# Side-chain swaps in a minibinder against a Clostridium LpdD-like protein

The target was an LpdD-like chaperone-like domain-containing protein from Clostridium, or possibly one domain of it. The binding site was mostly helical, with isoleucines and tyrosines set among charged and polar residues, and included a short loop.

Target sequence: MIKIERCYKNINIKLEAIFVGDDLCAVVTGGDKPHVGAISVYSKEEGIKTISLKNHKDYIIGEIFINSIKDSFNGNISVSCGIHIDNISKEQIEDIYECCNKIFQESKVELYKVTTNLNEVEK

Starting minibinder, 84 residues: NYLREISDMYLEKVGETVGMEVEERAARLLEIRAILKEFLNGVSDEEDDAEDVFWAIIIMVFRINSAIENGRPVDTSDMLRFLQ

The predicted pose of the binder on its target:
Amino acid sequence: MIKIERCYKNINIKLEAIFVGDDLCAVVTGGDKPHVGAISVYSKEEGIKTISLKNHKDYIIGEIFINSIKDSFNGNISVSCGIHIDNISKEQIEDIYECCNKIFQESKVELYKVTTNLNEVEK
Amino acid sequence: NYLREISDMYLEKVGETVGMEVEERAARLLEIRAILKEFLNGVSDEEDDAEDVFWAIIIMVFRINSAIENGRPVDTSDMLRFLQ
Repeated sequence: MIKIERCYKNINIKLEAIFVGDDLCAVVTGGDKPHVGAISVYSKEEGIKTISLKNHKDYIIGEIFINSIKDSFNGNISVSCGIHIDNISKEQIEDIYECCNKIFQESKVELYKVTTNLNEVEK
Repeated sequence: NYLREISDMYLEKVGETVGMEVEERAARLLEIRAILKEFLNGVSDEEDDAEDVFWAIIIMVFRINSAIENGRPVDTSDMLRFLQ
């Protein structure tokens, strides 16, 4: 299980992920009212496919996650995303982007550690 | 409103880059990104659609950056869904 939580300035974002065989199932949540607003799945042959609830725009964060890791991860990827901040400001939007970037880069490092089999940690 | 204005400009300009060679497209996308950042700086937090504009610009900048890094045309499918 991969679990990353970061608070960047006044924004808290959490990523949790489990392996389903060689594939990855992740959840990205954050903000004042975390929820599930969208789901995305990815495979090399079909690309990204997303189902989004109406009036929810946080599906983009899930697609950012997939795009961040797909070149260094060989399995299929699913992600559920729900980030919400009431009356979000310009500064908070930039902070969300930076916070998510840091979490997604750390996810790439954790995935590399788990999938290399250098010490058989997958088991 | 600001959301429609920026979205129409973005979709038109990135659409013009689809047939360009990789290096020419990257240069044009950097110009579009600069326009988006100037637009963002000009939007007041007190505007009625400010939150939607902020989210839209984040999507646009992320997709531009991804296209520059991967050498591929900009994927606009998520922006089209966002505007619905």

One helical stretch of the target's site ran from K57 to S68, the loop covered N87 to S89, and another helical stretch began at K90. All structures and binding effects described here were computed, not measured. Each mutant was compared with the reference, meaning the best design up to that point, and a swap was carried forward only if it came out ahead.

1. D45S, in a binder loop, was predicted to be harmless but brought no gain. Neither the starting design nor the mutant could be placed reliably on the target, so there were no contacts by which to judge the loss of the negative charge. The starting design remained the reference.

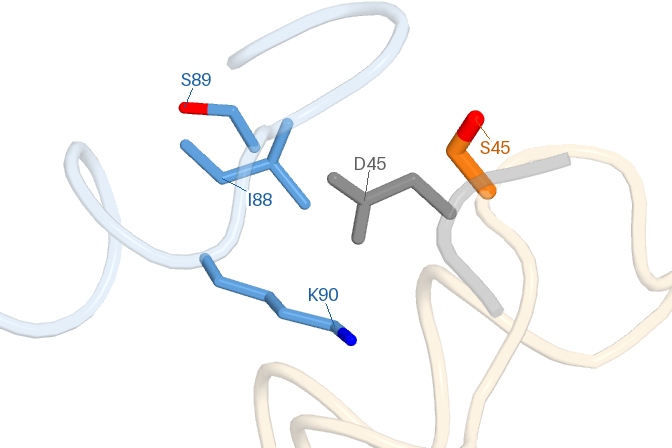
D45S near target I88, S89 and K90, with the old side chain in gray, the new one in orange and the target's residues in blue. In every panel, a dashed line is a polar contact in that particular model; the description keeps to bonds found in a majority of the models.

2. F54A, in binder helix 3, came out ahead in the prediction and became the reference. The binder now took up a definite position, with A54 against target K90 and I93. The phenylalanine ring had probably been too bulky here, whereas a methyl group could let the helix approach closely.

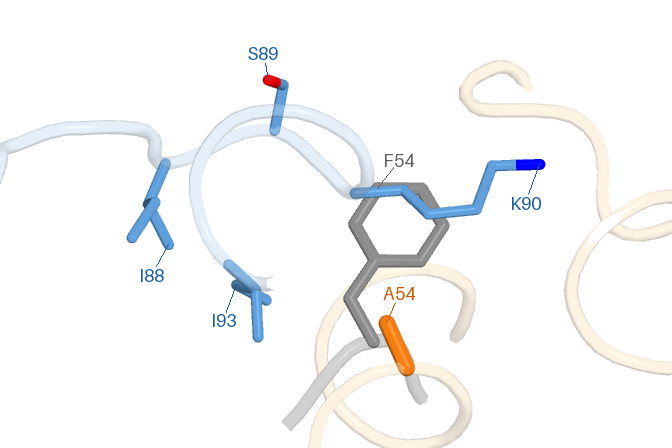
F54A beside target I88, S89, K90 and I93.

3. F62L, further along helix 3, decreased predicted affinity. F62 had rested against target I60, I64 and N67, and with leucine the binder's placement became uncertain again. Leucine is also hydrophobic, which suggested that the size or flat face of the ring mattered.

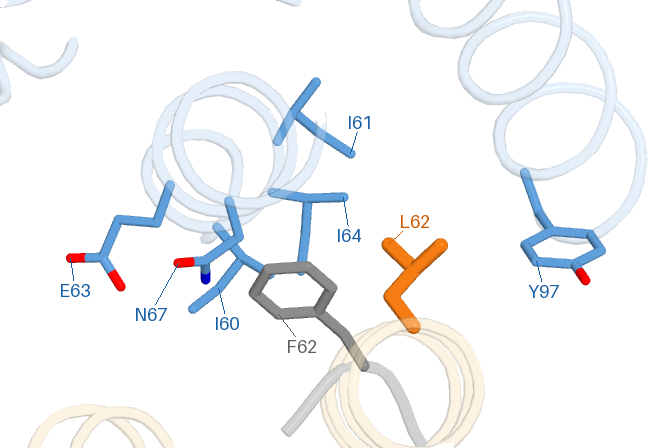
F62L with target I60, I64, N67 and Y97.

4. W55Y, also in helix 3, came out behind in the prediction. The tryptophan had contacted target K57 and I93, while the mutant had no dependable binding mode. Keeping an aromatic ring was evidently not enough, though the contacts did not show why.

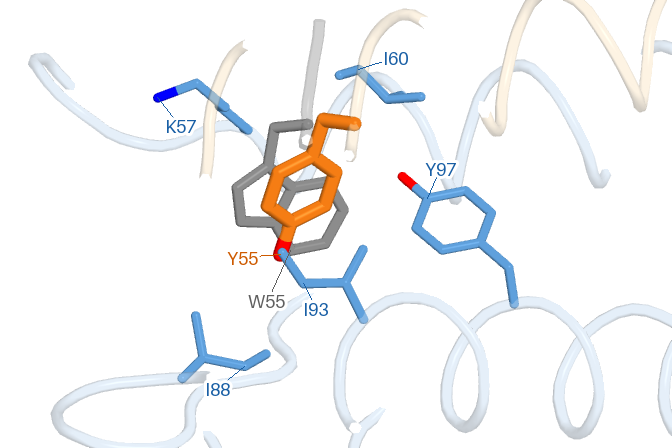
W55Y among target K57, I60, I88, I93 and Y97.

5. W55T left predicted affinity about level and was not kept. Threonine only grazed target K57 and I93, and the binder shifted. Binder I58 gained contact with target E94, but I59 lost target Y59, F62 lost target I60, and R63 lost its salt bridge to target E63. The shift may have accommodated a small side chain in a way unavailable to tyrosine.

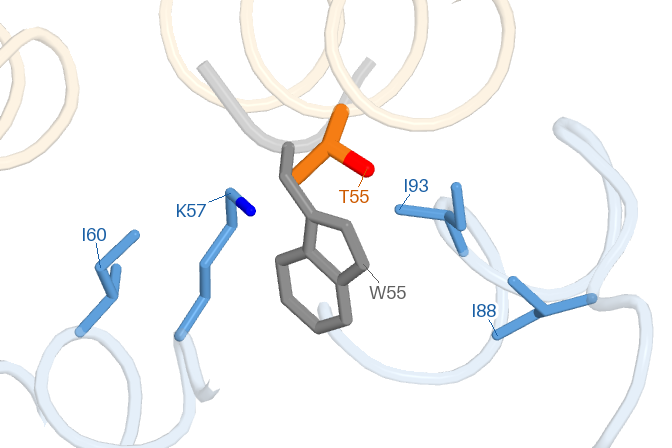
W55T next to target K57, I60, I88 and I93.

6. F62Y was predicted to be harmless, and the reference stayed as it was. Tyrosine kept the contacts with target I60 and I64, reached target Y97 and formed a hydrogen bond to target N67, while binder I58 met target E94. The shared six-membered ring probably did most of the work, since the added hydrogen bond brought no clear benefit.

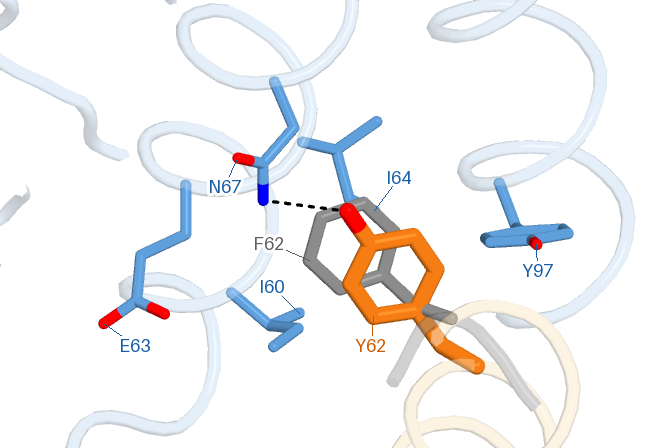
F62Y with target I60, E63, I64, N67 and Y97.

7. I58Y, in helix 3, fell far behind in the prediction. Isoleucine had sat against target I93 and Y97, and the tyrosine mutant could not be positioned with any certainty. A large, rigid ring most likely needed more room than the gap between the helices allowed.

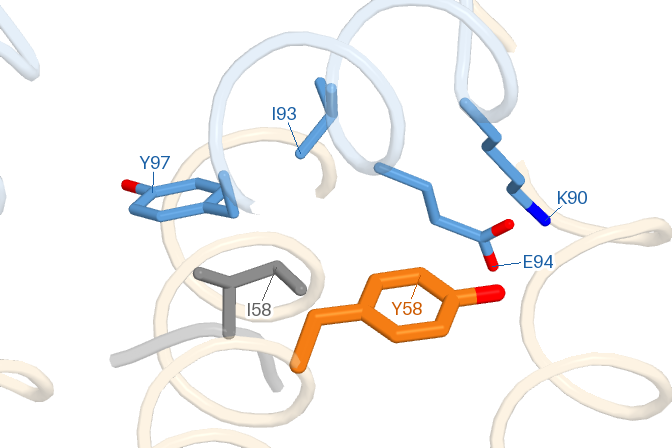
I58Y facing target K90, I93, E94 and Y97.

8. D78V, in helix 4, made little difference to predicted affinity and was set aside. Aspartate had touched and hydrogen-bonded to target Y59, whereas valine, in a shifted binder, only brushed target E63 and N67. Binder E51 gained a salt bridge to target K57, R81 replaced R63 as the partner of target E63, and F82 replaced F62 against target I60. Binder I59 also left target Y59. Gains and losses appeared to cancel.

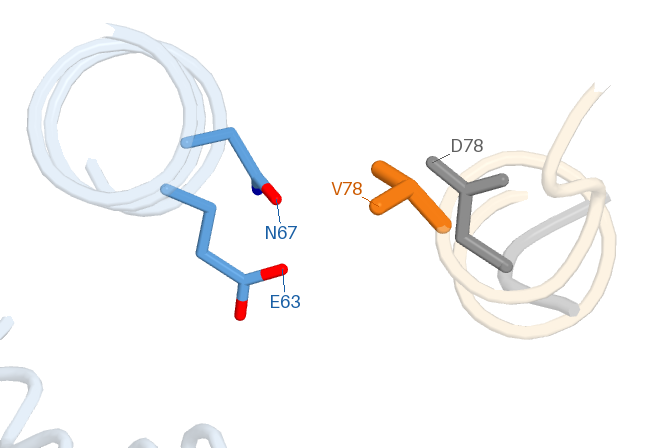
D78V near target E63 and N67, with the old binder laid onto the new pose.

9. E51R, in helix 3, greatly increased predicted affinity, making E51R+F54A the reference. Glutamate had contacted target I88. Arginine lay along target N87, I88 and I93 and hydrogen-bonded to the backbone of I88. The binder shifted, with R81 taking over target E63 from R63, F82 taking over target I60 from F62, and I59 leaving target Y59. The same exchanges had accompanied D78V without benefit, so the gain more likely came from arginine itself. Its long stem can cover nonpolar surface, and its tip can donate a hydrogen bond to a backbone carbonyl, which a carboxylate cannot.

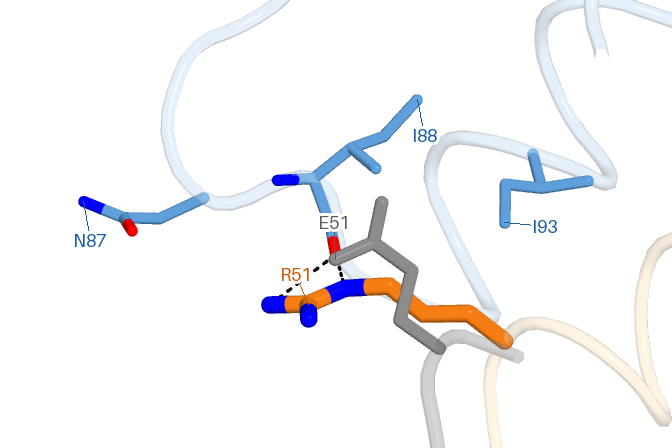
E51R alongside target N87, I88 and I93.

10. L40I, in helix 2, was predicted to be very harmful. Both residues made a backbone hydrogen bond to target K90 and lay against target K90 and E94, so the contacts did not explain the loss. Isoleucine branches closer to the backbone, which may have strained the binder locally.

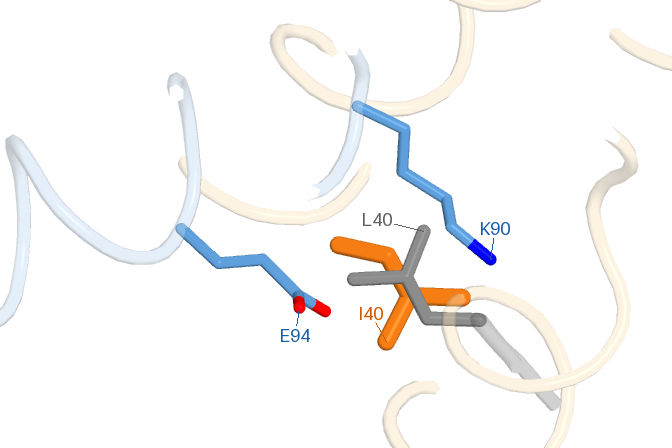
L40I beside target K90 and E94.

11. With R51H, predicted affinity decreased. Histidine made only glancing contact with target I88, S89, K90 and I93, and the hydrogen bond to the I88 backbone disappeared. Binder D45 left target S89 and gained a hydrogen bond to the backbone of target E91, but came close to that residue's like charge. Binder A50 gained target K90, while I58 lost target I93 and F62 lost target Y97. Histidine was probably too short to stand in for arginine along the loop.

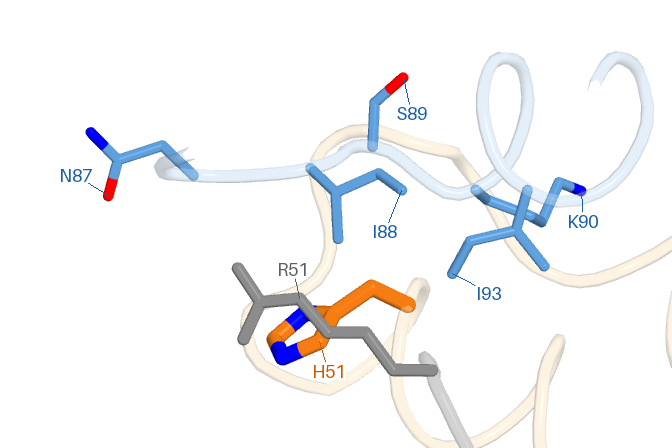
R51H with target N87, I88, S89, K90 and I93.

12. W55K came out far behind in the prediction. In this reference, W55 spread over target K57, I60, I61 and I93, and with lysine no trustworthy arrangement remained. A positive charge among isoleucines and next to target K57 was a plausible cause. Uncharged threonine had been tolerated, although in an earlier reference.

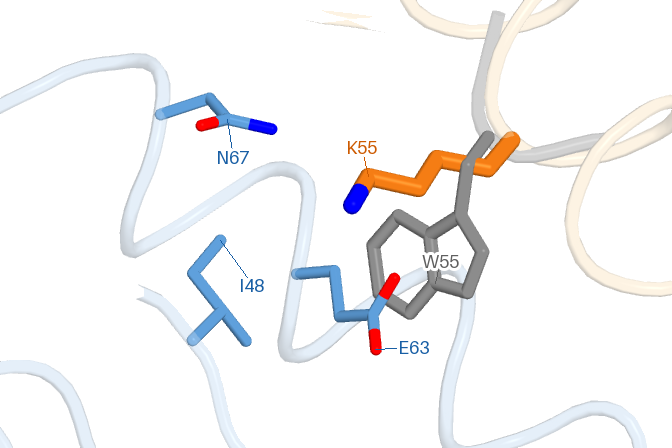
W55K with target I48, E63 and N67, the old binder superimposed on the new pose.

13. A27K, in helix 2, sharply decreased predicted affinity. A27 had made no consistent contact with the target, yet the mutant lost its well-defined placement. Interface contacts could not account for this, but a long, charged side chain may have disrupted the packing of the binder's own helices.

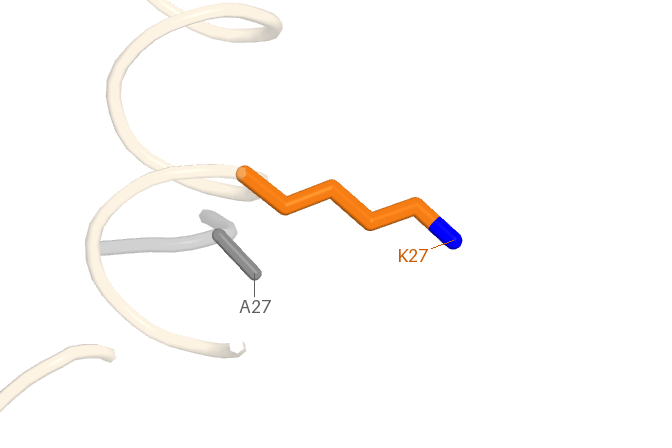
A27K, with no target residue close enough to be drawn.

14. I58V was predicted to be helpful, and E51R+F54A+I58V became the reference. Isoleucine had touched target I93 and Y97, while valine, one carbon smaller, kept only Y97. Together with the large loss for I58Y, this suggested a tight space where a smaller hydrophobic residue let the surrounding surfaces fit better.

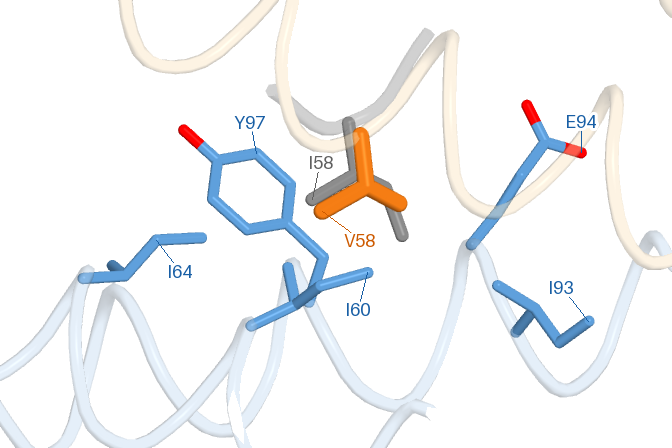
I58V among target I60, I64, I93, E94 and Y97.

15. F62H was predicted to be strongly harmful. By now F62 lay against target I64, N67 and Y97. Histidine retained only I64, and the binder moved. Its ring is smaller and more polar than those of phenylalanine and tyrosine, and probably covered this largely hydrophobic patch poorly.

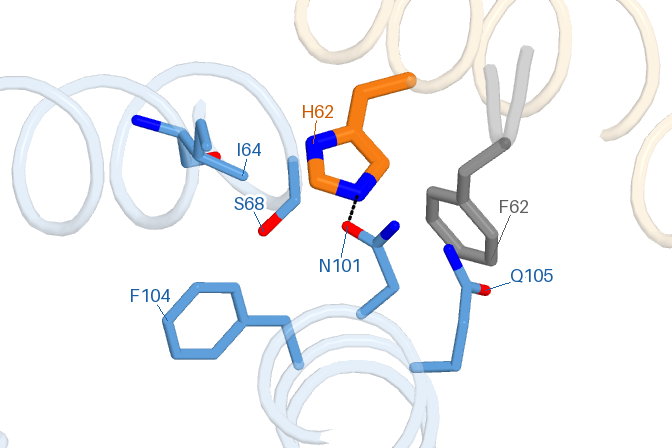
F62H with target I64, S68, N101, F104 and Q105, the old binder laid onto the new pose.

16. V53A, in helix 3, caused a large decrease in predicted affinity. Valine had no lasting contact with the target, so the mutant's uncertain placement had no direct explanation at the interface. V53 may have supported the binder's core, where alanine would leave a cavity.

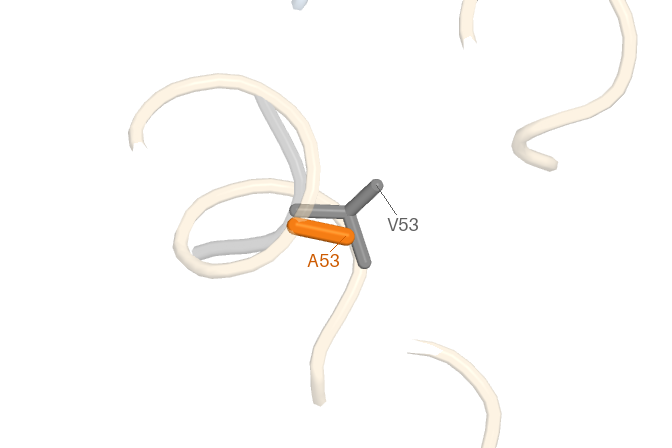
V53A, with no target residue near enough to appear.

17. L40K finished far behind the reference in the prediction. Lysine kept the backbone hydrogen bond to target K90 and the contact with target E94, even adding a salt bridge to E94, but no longer lay against K90. Binder N41 lost its backbone hydrogen bond to K90, W55 lost target I61, and F62 traded target Y97 for I60. Target E63 gained a salt bridge with binder R63 but also a nearby like charge in binder D78. Taken with L40I, this suggested that leucine's particular shape was worth more than a new charge pair.

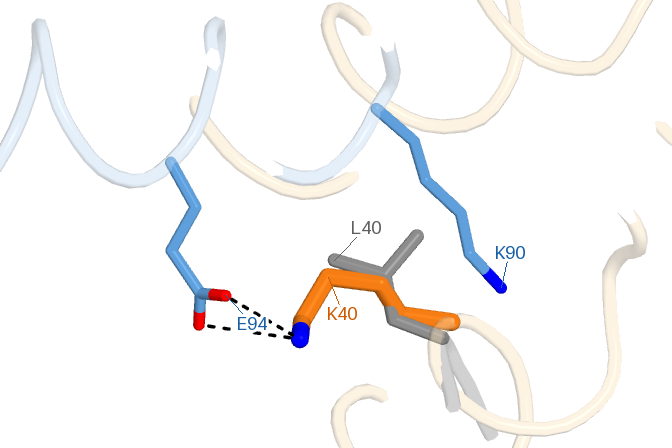
L40K next to target K90 and E94.

18. N65Y, in helix 3, was predicted to be very harmful. Asparagine had only skimmed target Y97, and with tyrosine the binder had no settled position. The ring may have been too large for this edge of the interface, though the contacts offered little evidence.

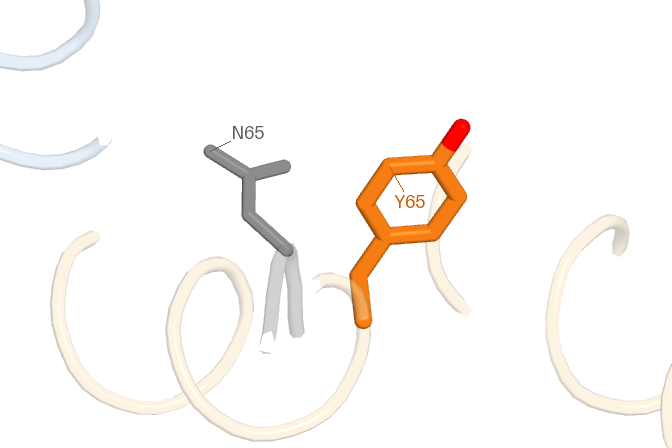
N65Y, with the old binder overlaid on the new pose and no target residue close enough to be drawn.

19. F62L, now made in the E51R+F54A+I58V reference, greatly decreased predicted affinity. The ring had contacted target I64, N67 and Y97, and leucine again left the binding mode unresolved. A loss in both backgrounds strengthened the inference that this position needed a phenylalanine-like ring.

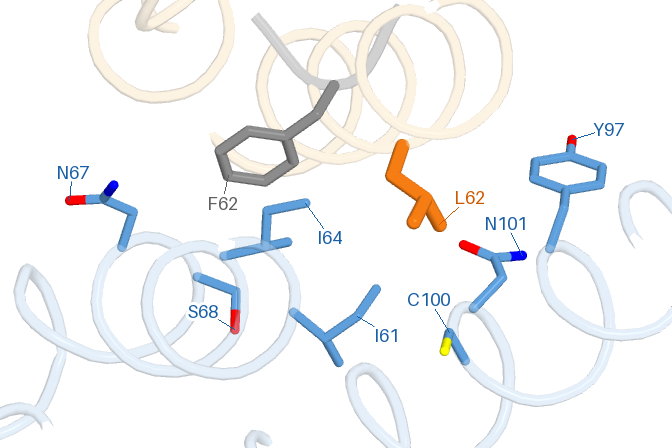
F62L with target I61, I64, N67, S68 and Y97.

The best design overall was E51R+F54A+I58V, which came out far ahead of the starting design in the prediction and had a confidently modelled interface.

Final sequence: NYLREISDMYLEKVGETVGMEVEERAARLLEIRAILKEFLNGVSDEEDDARDVAWAIVIMVFRINSAIENGRPVDTSDMLRFLQ

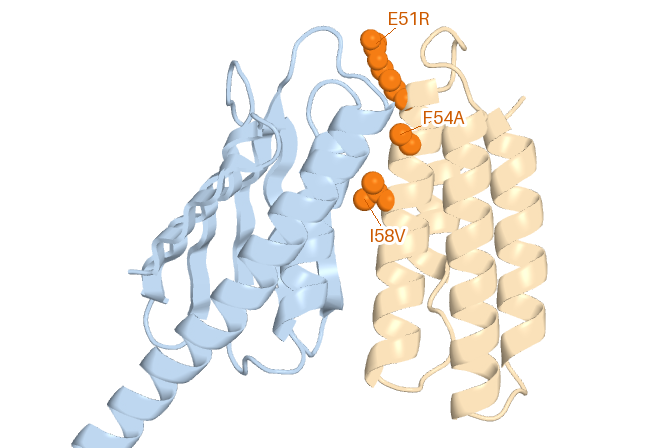
The whole final complex, with the target in pale blue, the binder in pale orange and the side chains that differ from the start as orange spheres.

In the final model, binder helix 3 carried most of the interface. The predictions favored arginine at 51 to reach the target's N87 and I88, alanine at 54 against target K90 and I93, and a compact valine at 58 against target Y97. At 62 they favored a six-membered aromatic ring over target I64, N67 and Y97, with tyrosine matching phenylalanine when tried. W55 covered target K57, I60, I61 and I93, although threonine had been tolerated there earlier.

Around this core, binder L40, N41, V43 and D45 held target K90 through hydrogen bonds involving backbone atoms, and leucine was clearly preferred at 40. Binder D52 and R81 formed salt bridges with target K57 and E63 respectively, and binder I59 and F82 met target I60, but no swap tested those four positions.

The predictions disfavored bulky rings at binder positions 54, 58 and 65, leucine or histidine at 62, tyrosine or lysine at 55, histidine in place of R51, and isoleucine or lysine at 40. They also favored keeping A27 and V53, which made no regular contact with the target but may have held the binder in shape.